Nanobody variants against a Roseimaritima DUF4174 domain-containing protein

Target, the DUF4174 domain-containing protein from Roseimaritima: MSDPNAFQPVLVIVDGAPALWRLSEPVEGSQSDGGALALAVFSDAERANQYGQSELGAGRFRIETPDPQVTVRVLAACVQQGVAVAVLNPTGTTAGRAFDLKAILRRVREQLRAGEPLQF

Starting nanobody, numbered sequentially along the chain: QVQLVESGGGLVQAGGSLRLSCTASGYPISRATMAWYRQAPGKERELVAAISRSGSINYADSVKGRFTISRDNTKNTVSLQMDSLKPEDTAVYYCNARPTSPTTGEIKHFWGQGTQVTVSS

Structure prediction before any mutation:
């Protein structure tokens, strides 16, 4: 049976960088007063496109489905920039499911070593 | 499976003190960020204080210097000491736990039922 919690890394790219989503609640290691920024990730291109259209507007974004090695680099870069959380399939009003980004990076590296597909 | 039970609320005069407690079952709080939120009638729920797994603490500006959050991992309890209480602190206070799954990394939120704090002048 497929793991329904497996990570699927479809990304929305804005100005050459992955889209971020503002959390309303504090996260581990955060000192912010209003919330932290999270990496937005999507289970499929349709959800990513809906997000880009509604939140960013046509022509302001593109959709990427990075291969596993590129995915690791994107996640690691986000962690280095202080992004602590990934949110799966956010909309304009809901975060969807949230994940600790360092834990997700560890899972993606393990999936790569085992030869498994990247999934949520 | 995670259950949070708040206690320690009540009626107190302005300038007084209360200590809220939240006891968790079904999960060791040492592995979660624990927080207190409050909600006054007609207002949105707001963060009051949070304490991370590593002990980092964050307070709302309105309560800094008056409230102290602490955790006791052996009793699986998080507490909020509230001193110099003001009528503006009147609200239902909610305990919140944010465990991270060790397997998937997913962050979930669990809430207690809340305890009423009423501060009269």
């Amino acid at each position: 049976m497929s793991d329904p919690n497996a990570f699927q890394p479809v990304l929305v790219i804005v100005d050459g960088a992955p889209a971020l989503w503002r959390l309303s609640e504090p996260v581990e290691g955060s000192q912010s007063d209003g919330g932290a920024l999270a990496l937005a990730v999507f289970s499929d291109a349709e959800r990513a496109n809906q997000y880009g259209q509604s939140e960013l507007g046509a022509g302001r974004f593109r959709i990427e489905t990075p291969d596993p090695q590129v995915t690791v680099r994107v996640l690691a870069a986000c962690v280095q920039q202080g992004v602590a959380v990934a949110v799966l399939n956010p909309t304009g009003t809901t975060a969807g499911r949230a994940f600790d980004l360092k834990a997700i990076l560890r899972r993606v590296r393990e999936q790569l070593r085992a030869g498994e597909p990247l999934q949520f | 499976q995670v259950q949070l039970v708040e206690s320690g609320g009540g009626l107190v005069q302005a300038g007084g003190s209360l200590r809220l407690s939240c006891t968790a079952s079904g999960y060791p709080i040492s592995r979660a960020t624990m927080a207190w939120y409050r909600q006054a009638p007609g207002k949105e729920r707001e963060l009051v204080a949070a304490i991370s797994r590593s002990g980092s603490i964050n307070y709302a500006d309105s309560v800094k210097g008056r409230f102290t959050i602490s955790r006791d991992n052996t009793k699986n309890t998080v507490s909020l000491q509230m001193d110099s209480l003001k009528p503006e602190d009147t609200a239902v206070y909610y305990c919140n736990a944010r465990p991270t799954s060790p397997t998937t990394g997913e962050i979930k939120h669990f809430w207690g039922q809340g305890t009423q704090v009423t501060v009269s002048s």

All structures and outcomes here are computed predictions, with no experiment behind them.

T100Y, in the nanobody's CDR3, is predicted to be damaging. It replaces a small hydroxyl side chain with a large aromatic one. Neither this variant nor the starting design has a reliable placement on the target, so contacts cannot explain the result. The start remains the baseline.

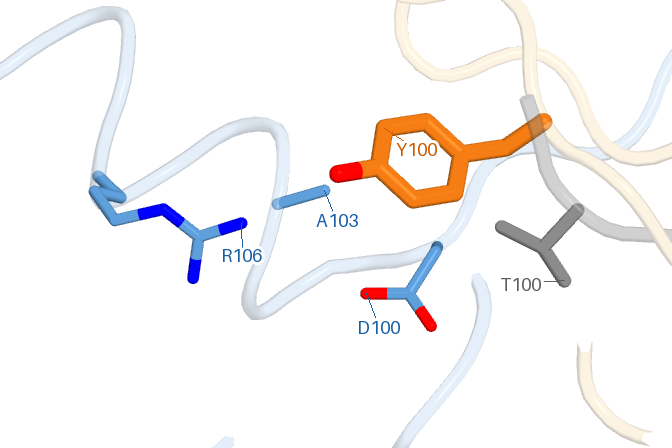
T100Y near target Asp100, Ala103 and Arg106, with the old side chain gray, the new one orange and target residues blue. These views use one predicted model apiece and draw its polar contacts as dashes; some don't hold up in repeat predictions, and the text doesn't count them.

R98E reverses a charge in CDR3 and is also predicted to be damaging. The binding mode stays uncertain, leaving no dependable partner for either side chain, and the swap is dropped.

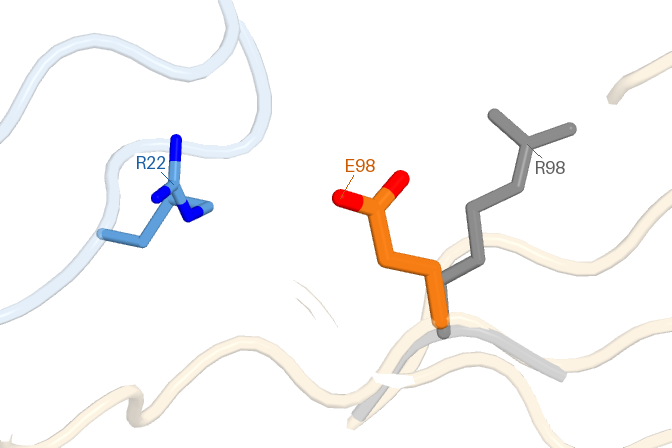
R98E near target Arg22, with the old binder laid onto the new pose.

For S52I/I107F, the prediction is again damaging. The swaps add hydrophobic bulk to CDR2 and CDR3 without settling the nanobody on a site. Their effects cannot be separated, and neither is kept.

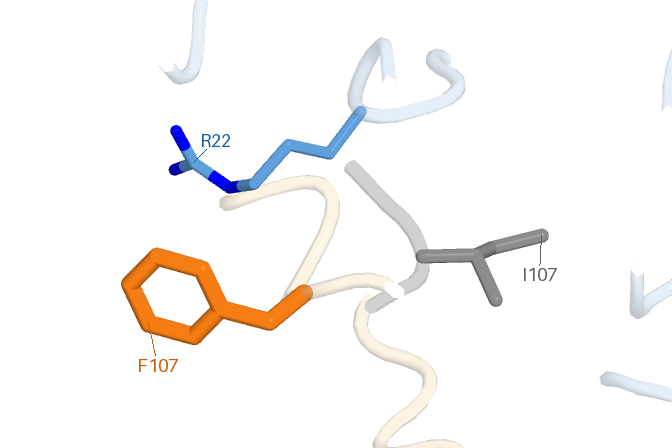
I107F near target Arg22, with the old binder laid onto the new pose.

S56R is predicted to be tolerated, with essentially no change. A long, positive side chain in CDR2 leaves the docking unresolved, and the baseline keeps its serine.

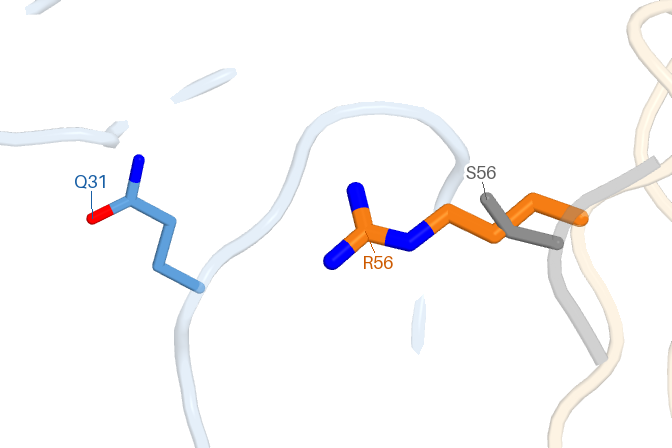
S56R beside target Gln31.

R53W, also in CDR2, comes out as damaging in the prediction. It trades a flexible, charged side chain for a rigid aromatic one, but there are no trustworthy contacts to compare. Arg53 stays.

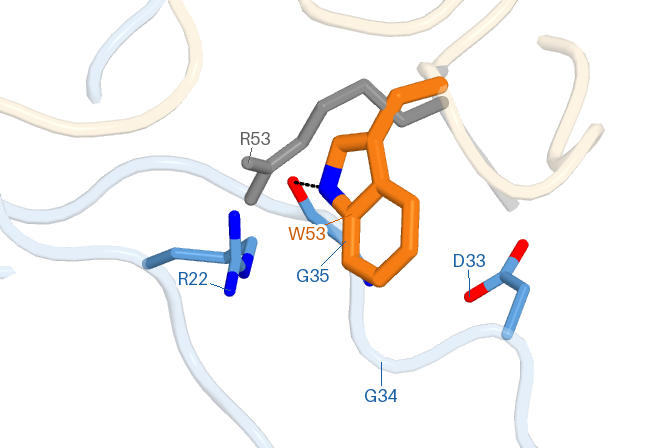
R53W near target Arg22, Asp33, Gly34 and Gly35, with the old binder laid onto the new pose.

T104S removes just one methyl group from CDR3 and is predicted to be damaging. With the complex still ill-defined, the cause is unclear, and the swap is set aside.

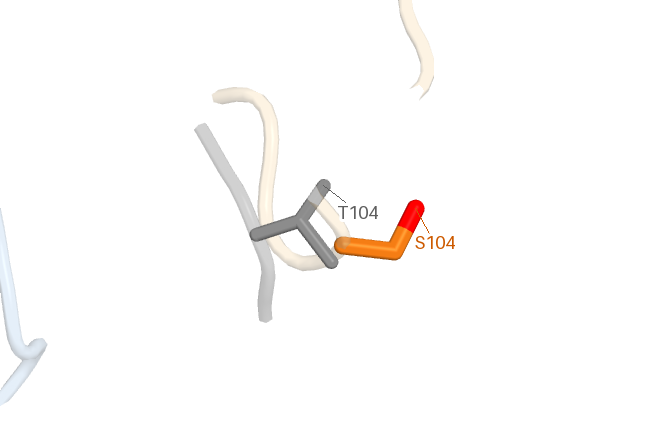
T104S, with the old binder laid onto the new pose and no target residue close enough to draw.

The pair T103E/T104D is likewise predicted to be damaging. Two neighboring negative charges in CDR3 give the nanobody no definite position on the target, so both threonines remain.

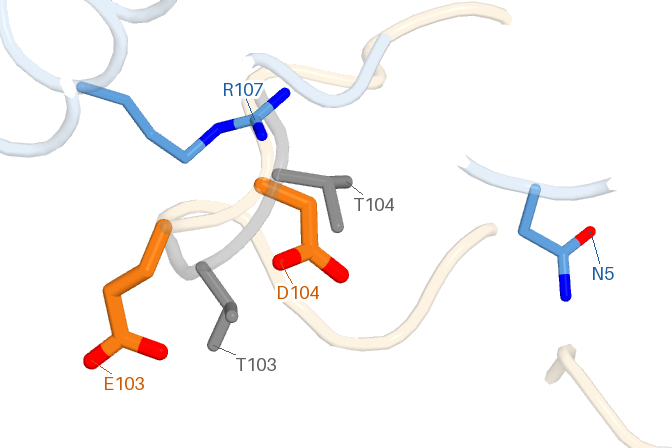
T103E/T104D near target Asn5 and Arg107.

R53N/R98M is predicted to be tolerated, about level with the baseline. Removing two positive charges leaves the placement uncertain, so this says little about either arginine in a formed interface. The starting design stands.

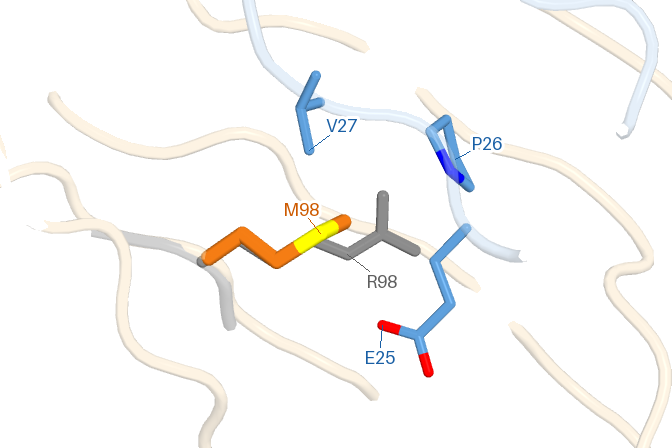
R98M near target Glu25, Pro26 and Val27.

T33F, in CDR1, is predicted to be strongly advantageous. Where the threonine design had no settled orientation, Phe33 now rests against Pro26, Val27 and Glu28 in a target loop. Proline and valine offer nonpolar surfaces that suit an aromatic ring, which probably anchors the nanobody. In this complex, CDR3 also lies along the target strand spanning Arg97 to Asp100. The variant becomes the baseline.

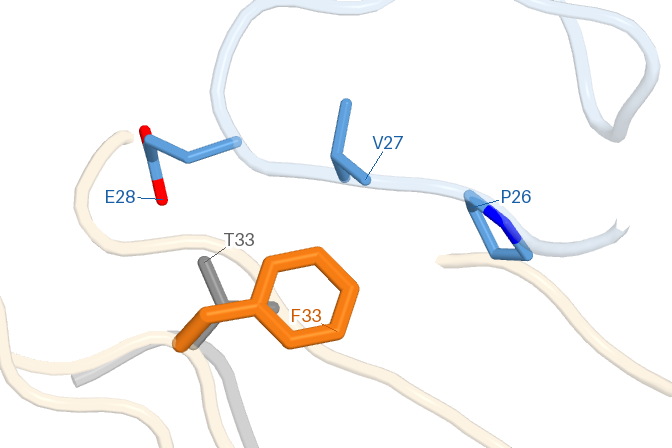
T33F with target Pro26, Val27 and Glu28.

F33G/I107V is predicted to be severely damaging, and the defined binding mode disappears. Glycine removes the ring that covered the target loop. Valine shortens the nanobody's Ile107, which touched target Val85, Ala98, Phe99 and Asp100 and made a backbone hydrogen bond with Ala98. Losing nonpolar contact at either place could be responsible, and both swaps are discarded.

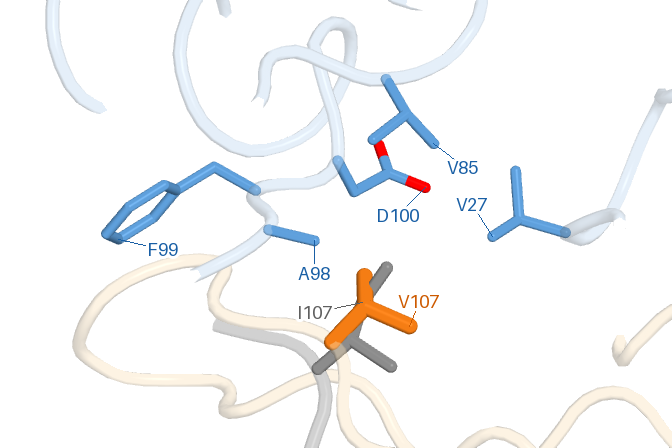
I107V with target Val27, Val85, Ala98, Phe99 and Asp100.

In CDR2, S56R/N58Y is predicted to be advantageous. Ser56 had no persistent contact, whereas Arg56 reaches target Gln31 and hydrogen-bonds to its backbone. Asn58 touched only target Pro26, while Tyr58 also covers Ser30, Ser32 and Asp33 and hydrogen-bonds to the Ser30 backbone. In the framework, Leu47 gains contact with target Glu25, and Lys64 forms a salt bridge with target Asp33.

Larger side chains able to donate hydrogen bonds seem to suit this loop's exposed backbone. S56R alone was neutral, but before the nanobody had a defined site, so neither swap can take sole credit. Both enter the baseline.

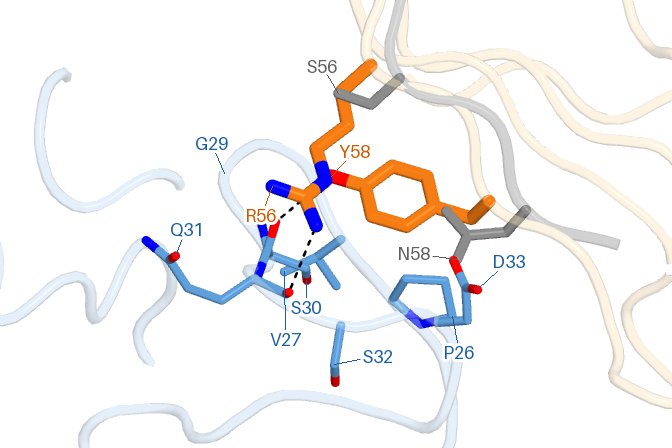
S56R/N58Y with the target loop, including Pro26, Ser30, Gln31, Ser32 and Asp33.

With Y59L/E106Q, the predicted effect is severely damaging, and the docking becomes uncertain again. Tyr59 in CDR2 only grazed target Asp33. Glu106 in CDR3 lay against target Arg97 and Phe99 and formed a salt bridge with Arg97, which neutral glutamine cannot do. That lost charge pair is a plausible cause, though Tyr59 may also support the nanobody's own fold. The baseline is unchanged.

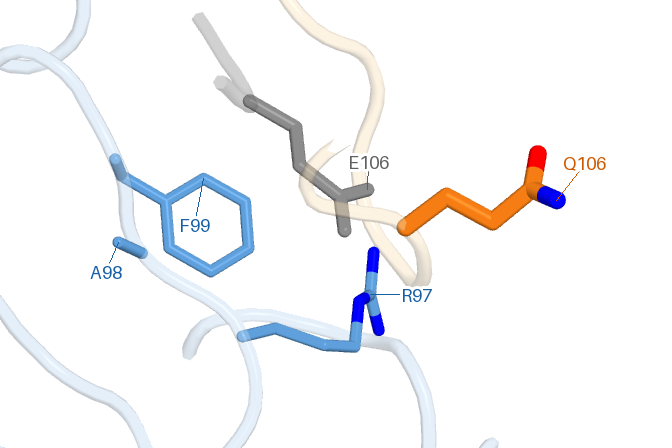
E106Q with target Arg97, Ala98 and Phe99, the variant laid onto the earlier design's pose.

I29V/I57L/R98A/P99V, spread across all three CDRs, is predicted to be advantageous. Positions 29 and 99 make no lasting target contact before or after, and Leu57 only brushes target Asp33, as isoleucine did. Ala98 gives up the arginine's salt bridge with target Glu25 and its hydrogen bond to the Pro26 backbone. The contacts therefore do not explain the gain. Altered loop shape or flexibility might, but no single swap is isolated. All four are carried into the baseline.

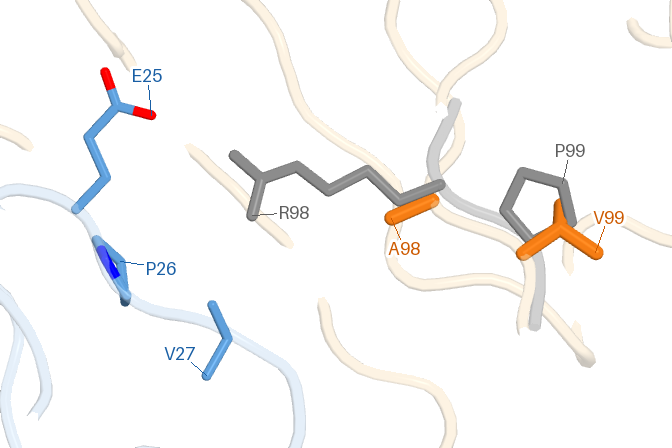
R98A/P99V near target Glu25, Pro26 and Val27.

F33A/R53A is predicted to be heavily damaging. Phe33 covered target Pro26, Val27 and Glu28. Arg53 lay against target Glu28, hydrogen-bonded to it through the backbone, and formed salt bridges with both Glu28 and Asp100. Neither alanine keeps a stable contact. The nanobody's Tyr37 also loses target Glu25, and Tyr58 loses target Ser30. Removing the ring and the charge together appears to loosen the wider hold on the loop, so both original residues stay.

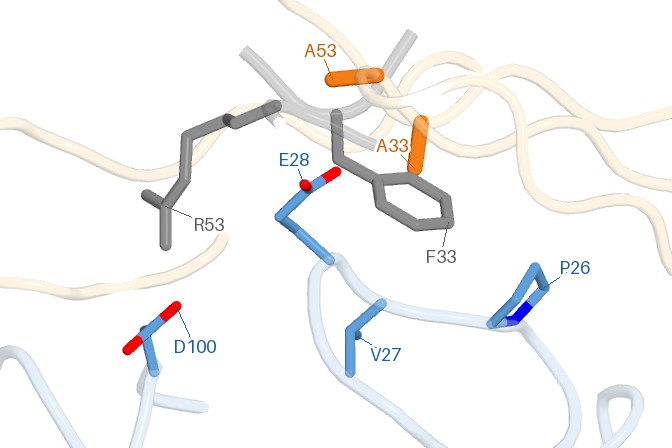
F33A/R53A with target Pro26, Val27, Glu28 and Asp100.

S52K/Y58W/G105L/I107F is predicted to be very damaging, despite several added contacts. Lys52 presses against target Glu28, which serine hardly reached. Leu105 keeps glycine's backbone hydrogen bond with target Asp100 and meets helix residues Ala103, Ile104 and Arg107. Phe107 retains isoleucine's contacts and adds target Val27 and Val85, while the backbone of the nanobody's Pro102 bonds to target Arg107.

The losses fall along the target loop. Trp58 keeps only Pro26, giving up Ser32 and Ser30 along with the hydrogen bond. Arg56 leaves target Gln31, and Lys64 no longer lies against target Asp33. The new bulk may shift the nanobody off this loop, though the four swaps cannot be judged separately. None is kept.

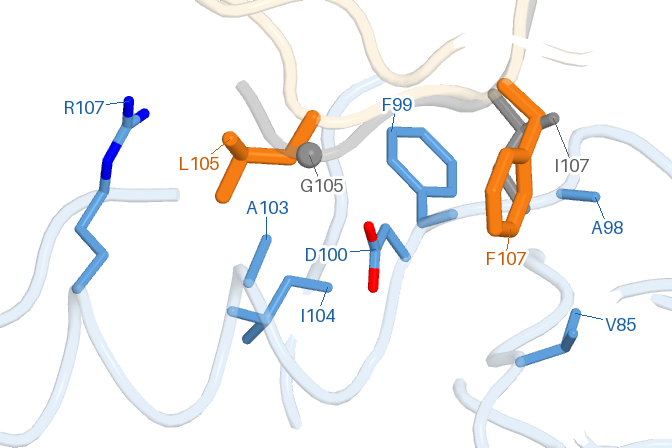
G105L/I107F with target Val85, Ala98, Phe99, Asp100, Ala103, Ile104 and Arg107.

The best design overall carries I29V/T33F/S56R/I57L/N58Y/R98A/P99V. It is predicted to be far better than the start, with a confidently modelled interface.

Final sequence: QVQLVESGGGLVQAGGSLRLSCTASGYPVSRAFMAWYRQAPGKERELVAAISRSGRLYYADSVKGRFTISRDNTKNTVSLQMDSLKPEDTAVYYCNAAVTSPTTGEIKHFWGQGTQVTVSS

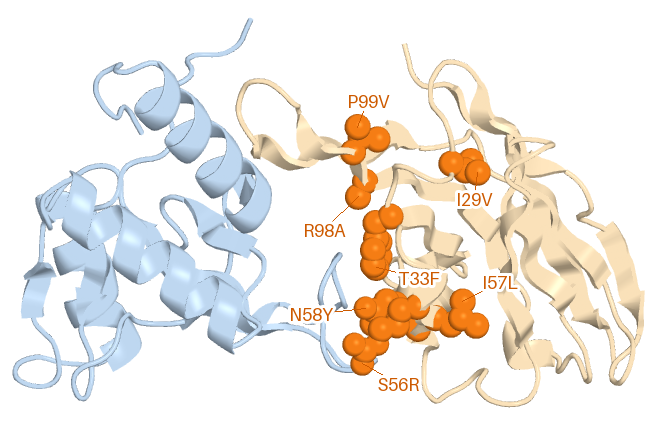
The final complex, with the target pale blue, the binder pale orange and side chains that differ from the start as orange spheres.

The predictions favor a binder that holds both the target's Glu25–Asp33 loop and its Arg97–Asp100 strand. The clearest preference is an aromatic ring at nanobody position 33, over target Pro26 and Val27. Around it, the favored design uses Tyr58 and Arg56 to hydrogen-bond to the backbone of target Ser30 and Gln31, with Tyr37 and Leu47 against target Glu25. Its charges are complementary: Arg53 pairs with target Glu28 and Asp100, Lys64 with Asp33, and Glu106 with Arg97. Along the strand, the nanobody's Gly105 and Ile107 bond backbone to backbone with target Asp100 and Ala98. Ile107 also supplies nonpolar contact, and Thr100 hydrogen-bonds to target Asp100.

The predictions disfavor combinations that shrink position 33, remove the charge at 53 or 106 from the formed interface, or add bulk while giving up the loop's hydrogen bonds. These warnings all rest on grouped swaps. Not every contact is needed, since the favored design does without the salt bridge from nanobody Arg98.